# Substitutions in an antibody Fv against a VOC domain-containing protein

An arginine stands on a helix of this VOC domain-containing protein, a positive charge flanked by aspartates and small hydrophobic residues. That helix, a second helix and a nearby strand form the core of the site addressed by an antibody Fv.

Target sequence: MPATGAVRQVALSAGRDLDATLVFWRDVLGMSIHARYDPPGIAFIMAGNVRLLFTDGIPAGTLYLDMSGLEAFYAEAKAAGIPFTAPPALVHRDTEGQFGPAGESEWMAFIKDPAGNTIGLVERRPPQEQ

Starting Fv: VH: QVQLQESGPGLVAPSQSLSITCTVSGFSLTFFRVNWVRQPPGKGLEWLGMIFNRRNTDYNSALKSRLSISKDNSKSQVFLKMNSLHTDDTARYYCAREDTSMEMYWGQGTTLTVSS VL: DIVLTQSPASLSASVGETVTITCRASGNTFGQLAWYQQKQGKSPQLLVYYASRLADGVPSRFSGSGSGTQYSLKINSLQPDDFGSYYCQHELNNIWTFGGGTKLEIK

A model of the two together, with the target as the first chain:
């Protein structure tokens, strides 16, 4: 029986300036540039075992990344002049543990890279203790 | 305008420790990468390490046990610390910053001499 | 760690000549190869990044080429200001490696 496996690769828009896009992912998001090829003007960033391909000729996409310390990141990035499309907010209380440990909350903020890709920054927080 | 300037002790005895400060202006340290590179007299460039993405660091594996890079964003300063100095550590030490347009900005460097 | 081997270690050339400097990597660089110029008594300056892209303000008489493990820097029509040392550099996973350098002297 044929079967699909884990995600191998996700393609994202390189935008008009691939260099600027890569620097954002490297410096702001802390990702490592794995490979760059000119021609044809593509690059790869490894997000765990998933290849992120940055390429021309596709529309901007949306990707969600885990981020610890979301509030501190938001404060520092905002102070550095990096615009968010949405500040950190509670999105979901996972009381039944559908997507992780039961009782955790999912908090998200949203930012755009120079290519117009949307990055959701996701932090799961434990239930507040008394 | 972007500027980087290194300052250090100039002369240090063997076995002691070094602290060199890179003072930056014209950019915020929070997200830009700063590299440390040294050059012994008459020799080539040797990368020492980098501080990036808020406070993460990576180091030259041969020197890692003796190096520490840190920063103070509010003072616009990056620090290179090196322990257990030998005469082989005599070099000119540079800090350098990578720009979003793939430009590099280098300080003028500061000379460290390790001698008895 | 990747080792970068430059050749020649030194060369002499006259103004107006064309020279080529090579950089061989001990493993695939995945297109992440840069060239730096260092004039006597000065800090290094970026010339080429991602193998073939010129840094801002670099004259078009400089060109980089290559892929995989073999790279070259070509300098057409040498000018007096081009004499100095040249270094290739590779970055992967935030680790930098420099080549041993090539000293270009006026003949």
């Amino acid at each position: 029986m044929p079967a699909t496996g884990a995600v191998r690769q996700v393609a994202l828009s390189a935008g008009r300036d691939l260099d600027a896009t890569l620097v954002f992912w490297r410096d702001v998001l802390g990702m490592s540039i794995h490979a760059r090829y000119d021609p044809p003007g593509i690059a790869f960033i490894m997000a765990g075992n998933v290849r992120l391909l940055f390429t021309d000729g596709i529309p901007a996409g949306t990707l969600y990344l885990d981020m610890s310390g979301l509030e501190a990141f938001y404060a520092e990035a905002k102070a550095a002049g990096i615009p968010f499309t949405a500040p950190p907010a509670l999105v979901h209380r996972d009381t039944e543990g559908q997507f992780g440990p039961a009782g955790e909350s999912e908090w998200m903020a949203f930012i755009k890279d120079p290519a117009g890709n949307t990055i959701g920054l996701v932090e799961r927080r434990p239930p507040q203790e008394q | 305008q972007v500027q980087l300037q290194e300052s250090g002790p100039g002369l240090v005895a063997p076995s002691q420790s070094l602290s060199i400060t890179c003072t930056v202006s014209g950019f915020s340290l929070t997200f830009f990468r700063v590299n440390w590179v040294r050059q012994p007299p008459g020799k080539g460039l040797e990368w020492l390490g980098m501080i990036f993405n808020r406070r993460n660091t990576d180091y030259n594996s041969a020197l890692k046990s003796r190096l520490s890079i840190s920063k103070d964003n509010s003072k616009s300063q990056v620090f290179l610390k090196m322990n257990s100095l030998h005469t082989d550590d005599t070099a000119r030490y540079y800090c350098a910053r990578e720009d979003t347009s793939m430009e590099m900005y280098w300080g003028q460097g500061t000379t460290l001499t390790v001698s008895s | 760690d990747i080792v970068l081997t430059q050749s020649p270690a030194s060369l002499s050339a006259s103004v107006g000549e064309t020279v080529t400097i090579t950089c061989r990597a001990s493993g695939n660089t995945f297109g992440q190869l840069a060239w730096y110029q260092q004039k006597q008594g000065k800090s290094p300056q970026l010339l080429v990044y991602y193998a073939s892209r010129l840094a801002d303000g670099v004259p078009s008489r400089f060109s980089g080429s290559g892929s995989g493990t073999q790279y070259s820097l070509k300098i057409n029509s040498l000018q007096p200001d081009d004499f100095g040392s040249y270094y290739c550099q590779h970055e992967l996973n935030n680790i930098w490696t420099f080549g041993g350098g090539t000293k270009l002297e006026i003949k």

All structures and changes in binding described here come from computation, not experiment. The prefixes H: and L: mark the antibody's heavy and light chains, each numbered sequentially, and unprefixed residues belong to the target. Each design is built on and compared with the incumbent, the best design so far.

## H:F31S/R55N and L:Y50W

H:Phe31 in CDR-H1 lies between the target's helices, against Asp27, Val28, Phe73, Glu76, Ala77, Ala80 and Ile82. H:Arg55 has no steady contact, and L:Tyr50 rests on Arg36. The calculation strongly disfavors replacing them together, and finds no reliable binding arrangement. Stripping the phenyl ring from a largely hydrophobic patch is the likeliest cause, although the substitutions are not separated.

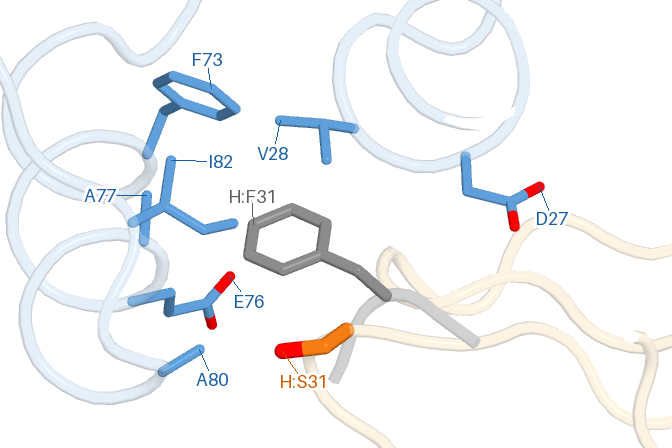
H:F31S overlaid on the earlier pose near Val28, Phe73 and Ile82, with the old side chain gray, the new one orange and target residues blue. Here and below, any dashes link polar atoms that lie close in one sampled model; a bond that most other predictions lack is treated as absent in the text.

## H:F52R

H:Phe52 in CDR-H2 makes no lasting contact with the target. Arginine here is strongly favored, and the design becomes the incumbent.

The new side chain only grazes Gly30, so the predicted gain seems indirect. H:Arg54 gains a hydrogen bond to the Ser68 backbone, L:Arg53 a salt bridge to Asp38, and L:Asn94 a hydrogen bond to Ser32. Some contacts go, including the salt bridge from H:Arg33 to Asp27, suggesting that the Fv settles differently.

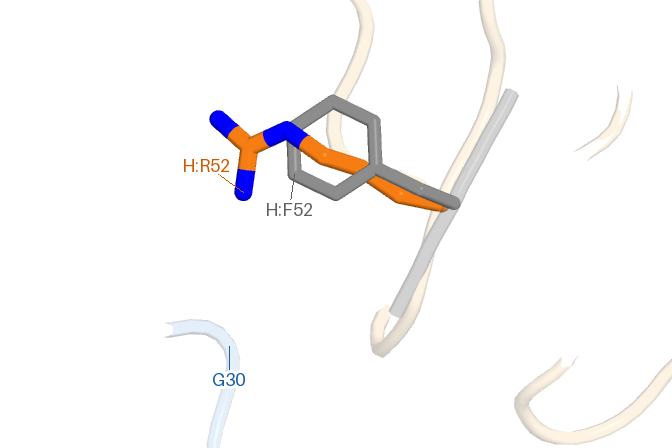
H:F52R beside Gly30.

## H:R33Y

H:Arg33 in CDR-H1 lies against Arg26, bringing like charges together. Tyrosine would remove that repulsion, yet it is heavily disfavored and leaves no dependable model of the complex. The flexible arginine may suit this space better than a rigid ring, or may help balance the nearby Asp27 and H:Glu98.

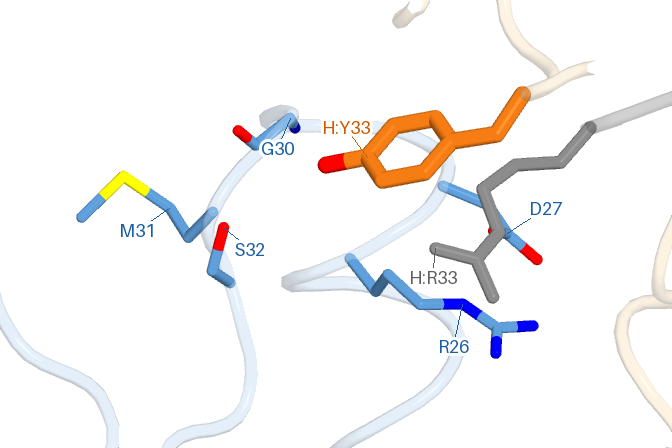
H:R33Y near Arg26, Asp27 and Gly30.

## H:D99G/S101D

In CDR-H3, H:Asp99 brushes Val23 and Arg26, while H:Ser101 has no stable partner. The calculation favors the pair, which is carried forward.

Neither new residue adds a contact. Elsewhere, H:Phe31 regains Ile82 and H:Glu98 leans on Arg26, while L:Asn94 loses its bond to Ser32. Glycine's freedom, or the relocated negative charge, may help the loop fit the helix.

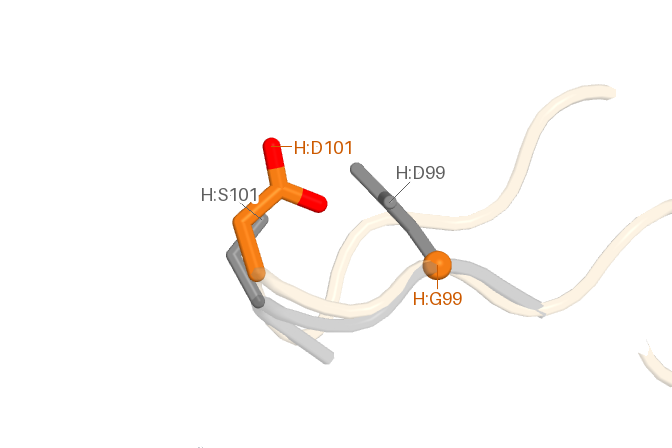
H:D99G/S101D, with no target residue near enough to be drawn.

## H:R33Y with the altered CDR-H3

H:Arg33, still against Arg26, is again exchanged for tyrosine. Once more the design is strongly disfavored and cannot be placed with confidence. The changes in CDR-H3 evidently do not suffice to accommodate it.

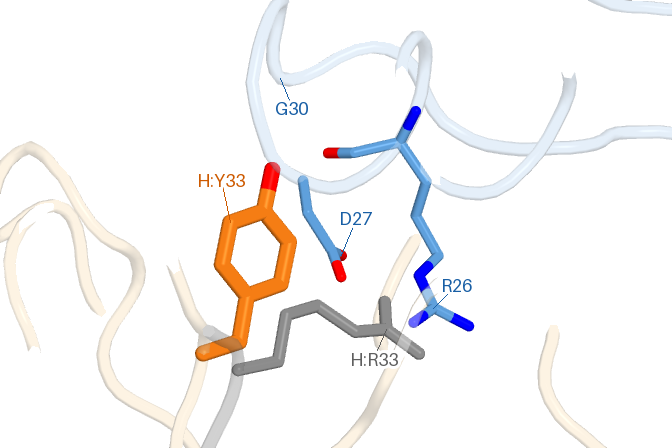
H:R33Y overlaid on the earlier pose beside Arg26, Asp27 and Gly30.

## H:F32T and L:L92Q

H:Phe32 has no regular target contact, and L:Leu92 in CDR-L3 rests on His34. The calculation is indifferent to these substitutions, so the incumbent stays.

H:Thr32 also stays clear, while L:Gln92 hydrogen-bonds to the backbone and side chain of His34. Polar groups must shed water to form such bonds, which may explain why they do no better than leucine's packing.

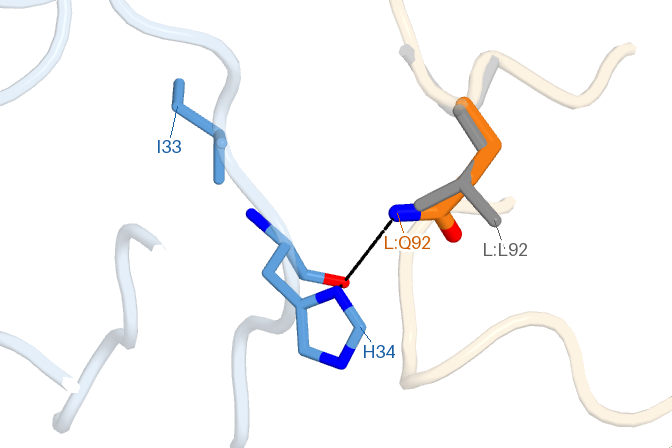
L:L92Q beside Ile33 and His34.

## L:F30V

L:Phe30 in CDR-L1 covers His34 and Ala35 on the target strand, and forms a backbone-to-backbone hydrogen bond with Arg36. Valine is disfavored by a wide margin.

It keeps Ala35 and the backbone bond but misses His34, and L:Leu92 also loses that histidine. The short, branched side chain probably leaves the strand poorly covered, a loss that the restored bond from L:Asn94 to Ser32 does not offset.

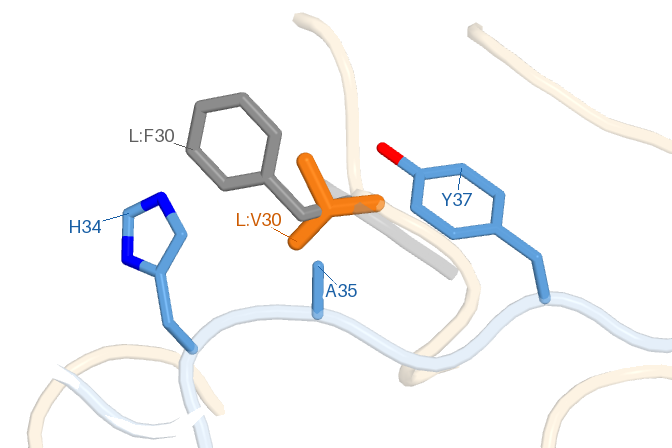
L:F30V near His34, Ala35 and Tyr37.

## L:S52Q/N94L

L:Ser52 in CDR-L2 barely reaches Asp38, and L:Asn94 in CDR-L3 skims Ser32. This design is strongly disfavored.

L:Gln52 remains marginal, and L:Leu94 presses on Ser32, whose hydroxyl it cannot satisfy. H:Arg52 and H:Gly99 gain hydrogen bonds, but L:Tyr49 stops packing against Asp19 and L:Leu92 leaves His34. The light chain may be less well seated, through either substitution.

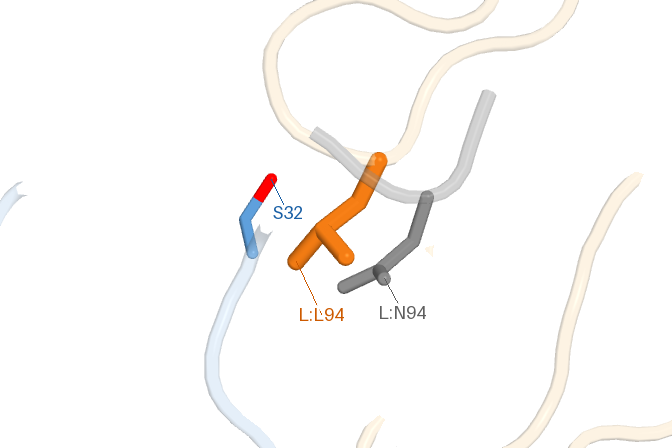
L:N94L beside Ser32.

## H:G99F/T100I

H:Gly99 lightly touches Val23 and Arg26, and H:Thr100 sits on Val23. Enlarging both is sharply disfavored by the calculation.

The bigger side chains find no new partners, while H:Met102 loses Val23 and H:Arg55 loses the incumbent's salt bridge to Glu76. The extra bulk, or the loss of glycine's flexibility, may displace the loop.

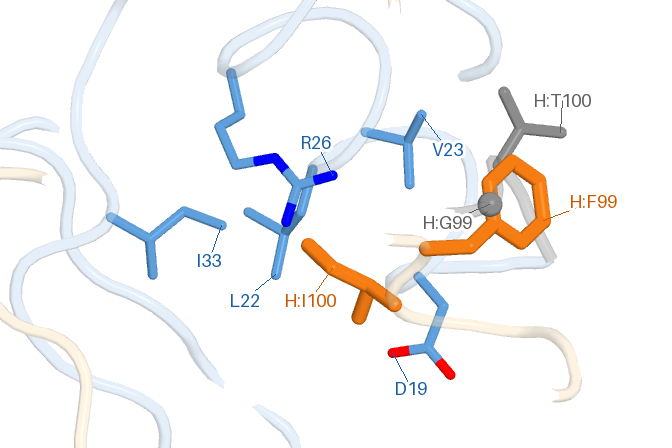
H:G99F/T100I near Asp19, Val23 and Arg26, with the old binder overlaid on the new pose.

## L:Y49F/Y50F/L92I

The framework residue L:Tyr49 lies against Asp19 and hydrogen-bonds to it. L:Tyr50 contacts Leu22 and Arg36, and L:Leu92 contacts His34. The three substitutions together are disfavored.

L:Phe50 extends its reach to Asp19 and Ile33, but L:Phe49 and L:Ile92 have no steady contacts. L:Arg53 gains a salt bridge to Asp17, while H:Arg54 lets go of Gly69 and Phe73. Losing the hydroxyl that serves Asp19 is a plausible cost, though it is not isolated.

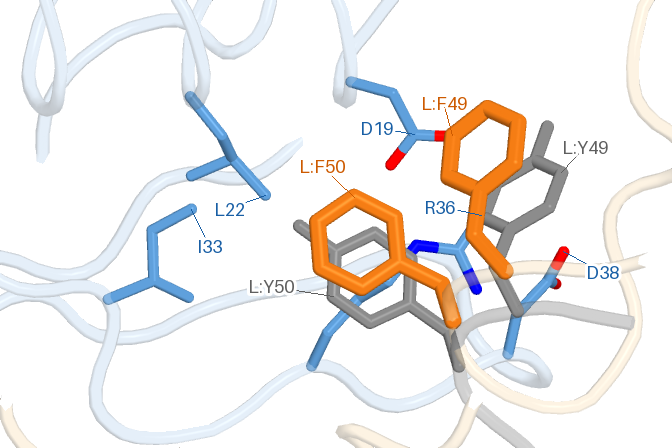
L:Y49F/Y50F near Asp19, Leu22 and Arg36.

## H:R33P/G99A and L:G31I

H:Arg33 rests on Arg26, H:Gly99 skirts Val23 and Arg26, and L:Gly31 in CDR-L1 just meets Arg36. The calculation strongly disfavors the combination.

L:Ile31 spreads over Arg36, Tyr37 and Asp38, and the H:Ala99 backbone bonds to Arg26. However, H:Pro33 only brushes Asp27, H:Met102 leaves Asp19 and Val23, and L:Tyr49 loses its hydrogen bond. Contact along the strand seems to come at the expense of the helix.

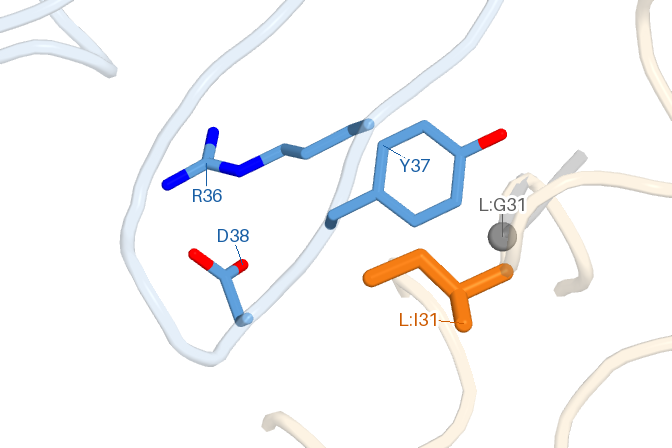
L:G31I beside Arg36, Tyr37 and Asp38.

## H:T30M and L:F30W

H:Thr30 touches Glu76, and L:Phe30 lies over His34 and Ala35. The larger replacements are heavily disfavored.

H:Met30 keeps Glu76. L:Trp30 holds Ala35 and the Arg36 backbone bond but, like valine, misses His34. H:Arg54 and H:Arg55 also lose their links to Gly69 and Glu76. The shared loss suggests that engaging His34 matters more than hydrophobic bulk, although methionine may contribute to the result.

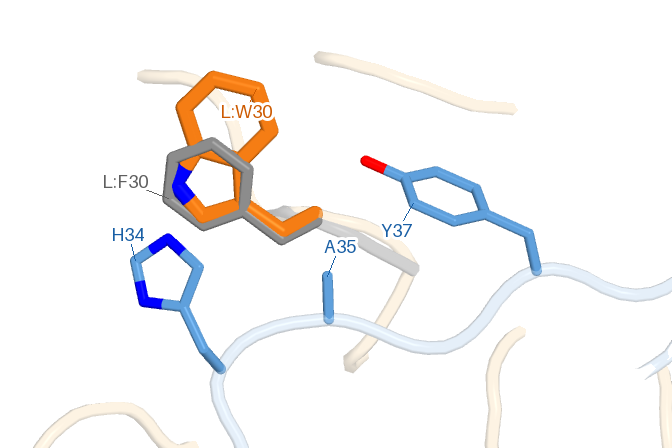
L:F30W near His34, Ala35 and Tyr37.

## H:V34I and L:F30N/Q32L

H:Val34 has no steady target contact. L:Phe30 covers His34 and Ala35, while L:Gln32 touches Ile33 and hydrogen-bonds to the backbones of Ile33 and His34. The calculation favors this design, and it replaces the incumbent.

L:Asn30 bonds to the His34 backbone while keeping Ala35 and the Arg36 bond, and L:Leu32 lies across Ile33, His34 and Ala35. The two positions appear to trade polar and hydrophobic roles, keeping His34 engaged. H:Ile34 makes no contact but could act within the Fv, so no single substitution earns the credit.

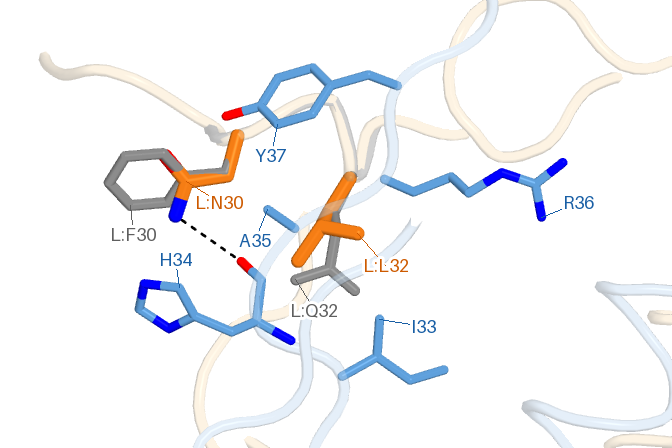
L:F30N/Q32L along the stretch from Ile33 to Tyr37.

## H:R55S and L:L92Q

H:Arg55 in CDR-H2 forms a salt bridge with Glu76, and L:Leu92 now only grazes Ile33 and His34. Predicted binding is essentially unchanged, and the incumbent is kept.

Neither replacement holds a contact. The salt bridge therefore seems dispensable, perhaps because water competes for its charges.

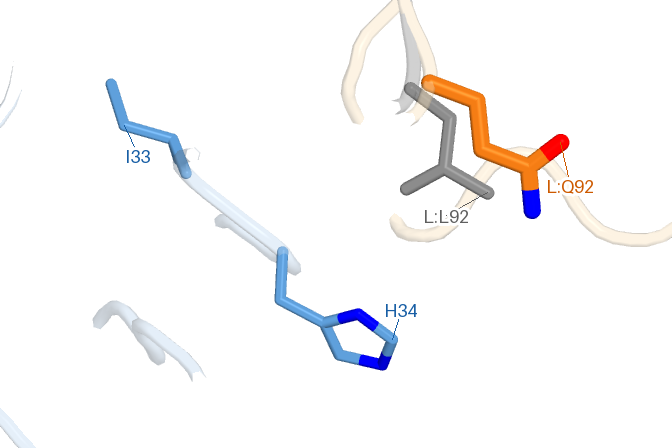
L:L92Q near Ile33 and His34.

## H:F32V/R33Y

H:Phe32 remains out of contact, and H:Arg33 remains against Arg26. The pair is disfavored by the calculation.

This time tyrosine is accommodated, lying on Arg26 and bonding to its backbone, while H:Val32 touches nothing steadily. H:Phe31 and H:Asn53 gain contacts with Asp27, but H:Arg54 loses Gly69 and Phe73. Tyrosine may fit only by shifting the neighboring loops, and either valine or the newly inherited substitutions could permit that.

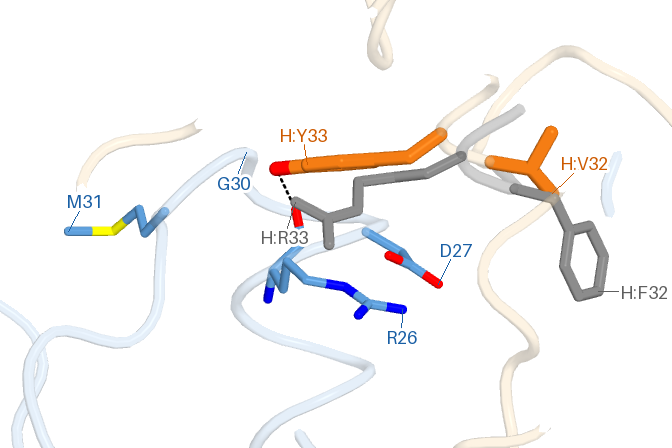
H:F32V/R33Y near Arg26, Asp27 and Gly30.

## What the target asks of a binder

The best design combines H:V34I/F52R/D99G/S101D with L:F30N/Q32L. It is strongly favored over the starting Fv, and its interface is predicted with confidence.

Final Fv: VH: QVQLQESGPGLVAPSQSLSITCTVSGFSLTFFRINWVRQPPGKGLEWLGMIRNRRNTDYNSALKSRLSISKDNSKSQVFLKMNSLHTDDTARYYCAREGTDMEMYWGQGTTLTVSS VL: DIVLTQSPASLSASVGETVTITCRASGNTNGLLAWYQQKQGKSPQLLVYYASRLADGVPSRFSGSGSGTQYSLKINSLQPDDFGSYYCQHELNNIWTFGGGTKLEIK

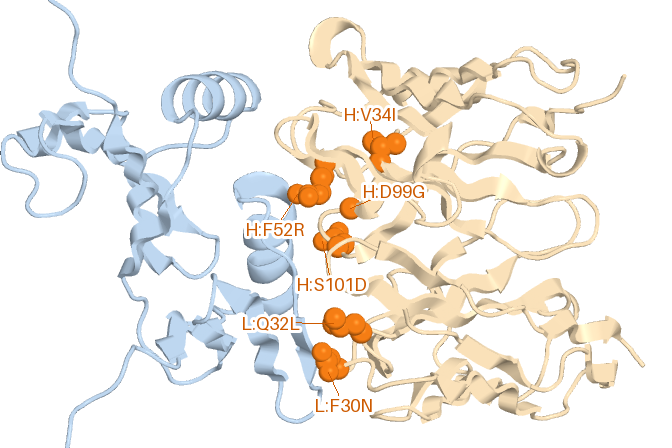
The final complex, with the target pale blue, the binder pale orange and side chains that differ from the start as orange spheres.

On the heavy chain, the predictions favor keeping the aromatic H:Phe31 against Val28, Phe73 and their neighbors, with H:Arg54 reaching the backbones of Ser68 and Gly69. Arginine is preferred to phenylalanine at H:52, despite little direct contact. Arg26 is met by the acidic H:Glu98 and by H:Arg33, which outranks every design replacing it despite the like charges. Small residues at H:99 and H:100 appear to suit the helix around Val23.

On the light chain, the predictions favor a hydrogen-bonding L:Asn30 paired with a hydrophobic L:Leu32 along the strand. Asp19 is served by the hydroxyl of L:Tyr49 and the positive charge of L:Arg53, Leu22 and Arg36 by the ring of L:Tyr50, and Ser32 by the polar L:Asn94. H:32, H:55 and L:92 tolerate the polar replacements that left the ranking unchanged.

The calculations argue against tyrosine at H:33, added bulk in CDR-H3, and residues at L:30 that abandon His34. Much of this evidence comes from combined substitutions, but it repeatedly suggests that a new local contact is worth little when the rest of the interface loosens.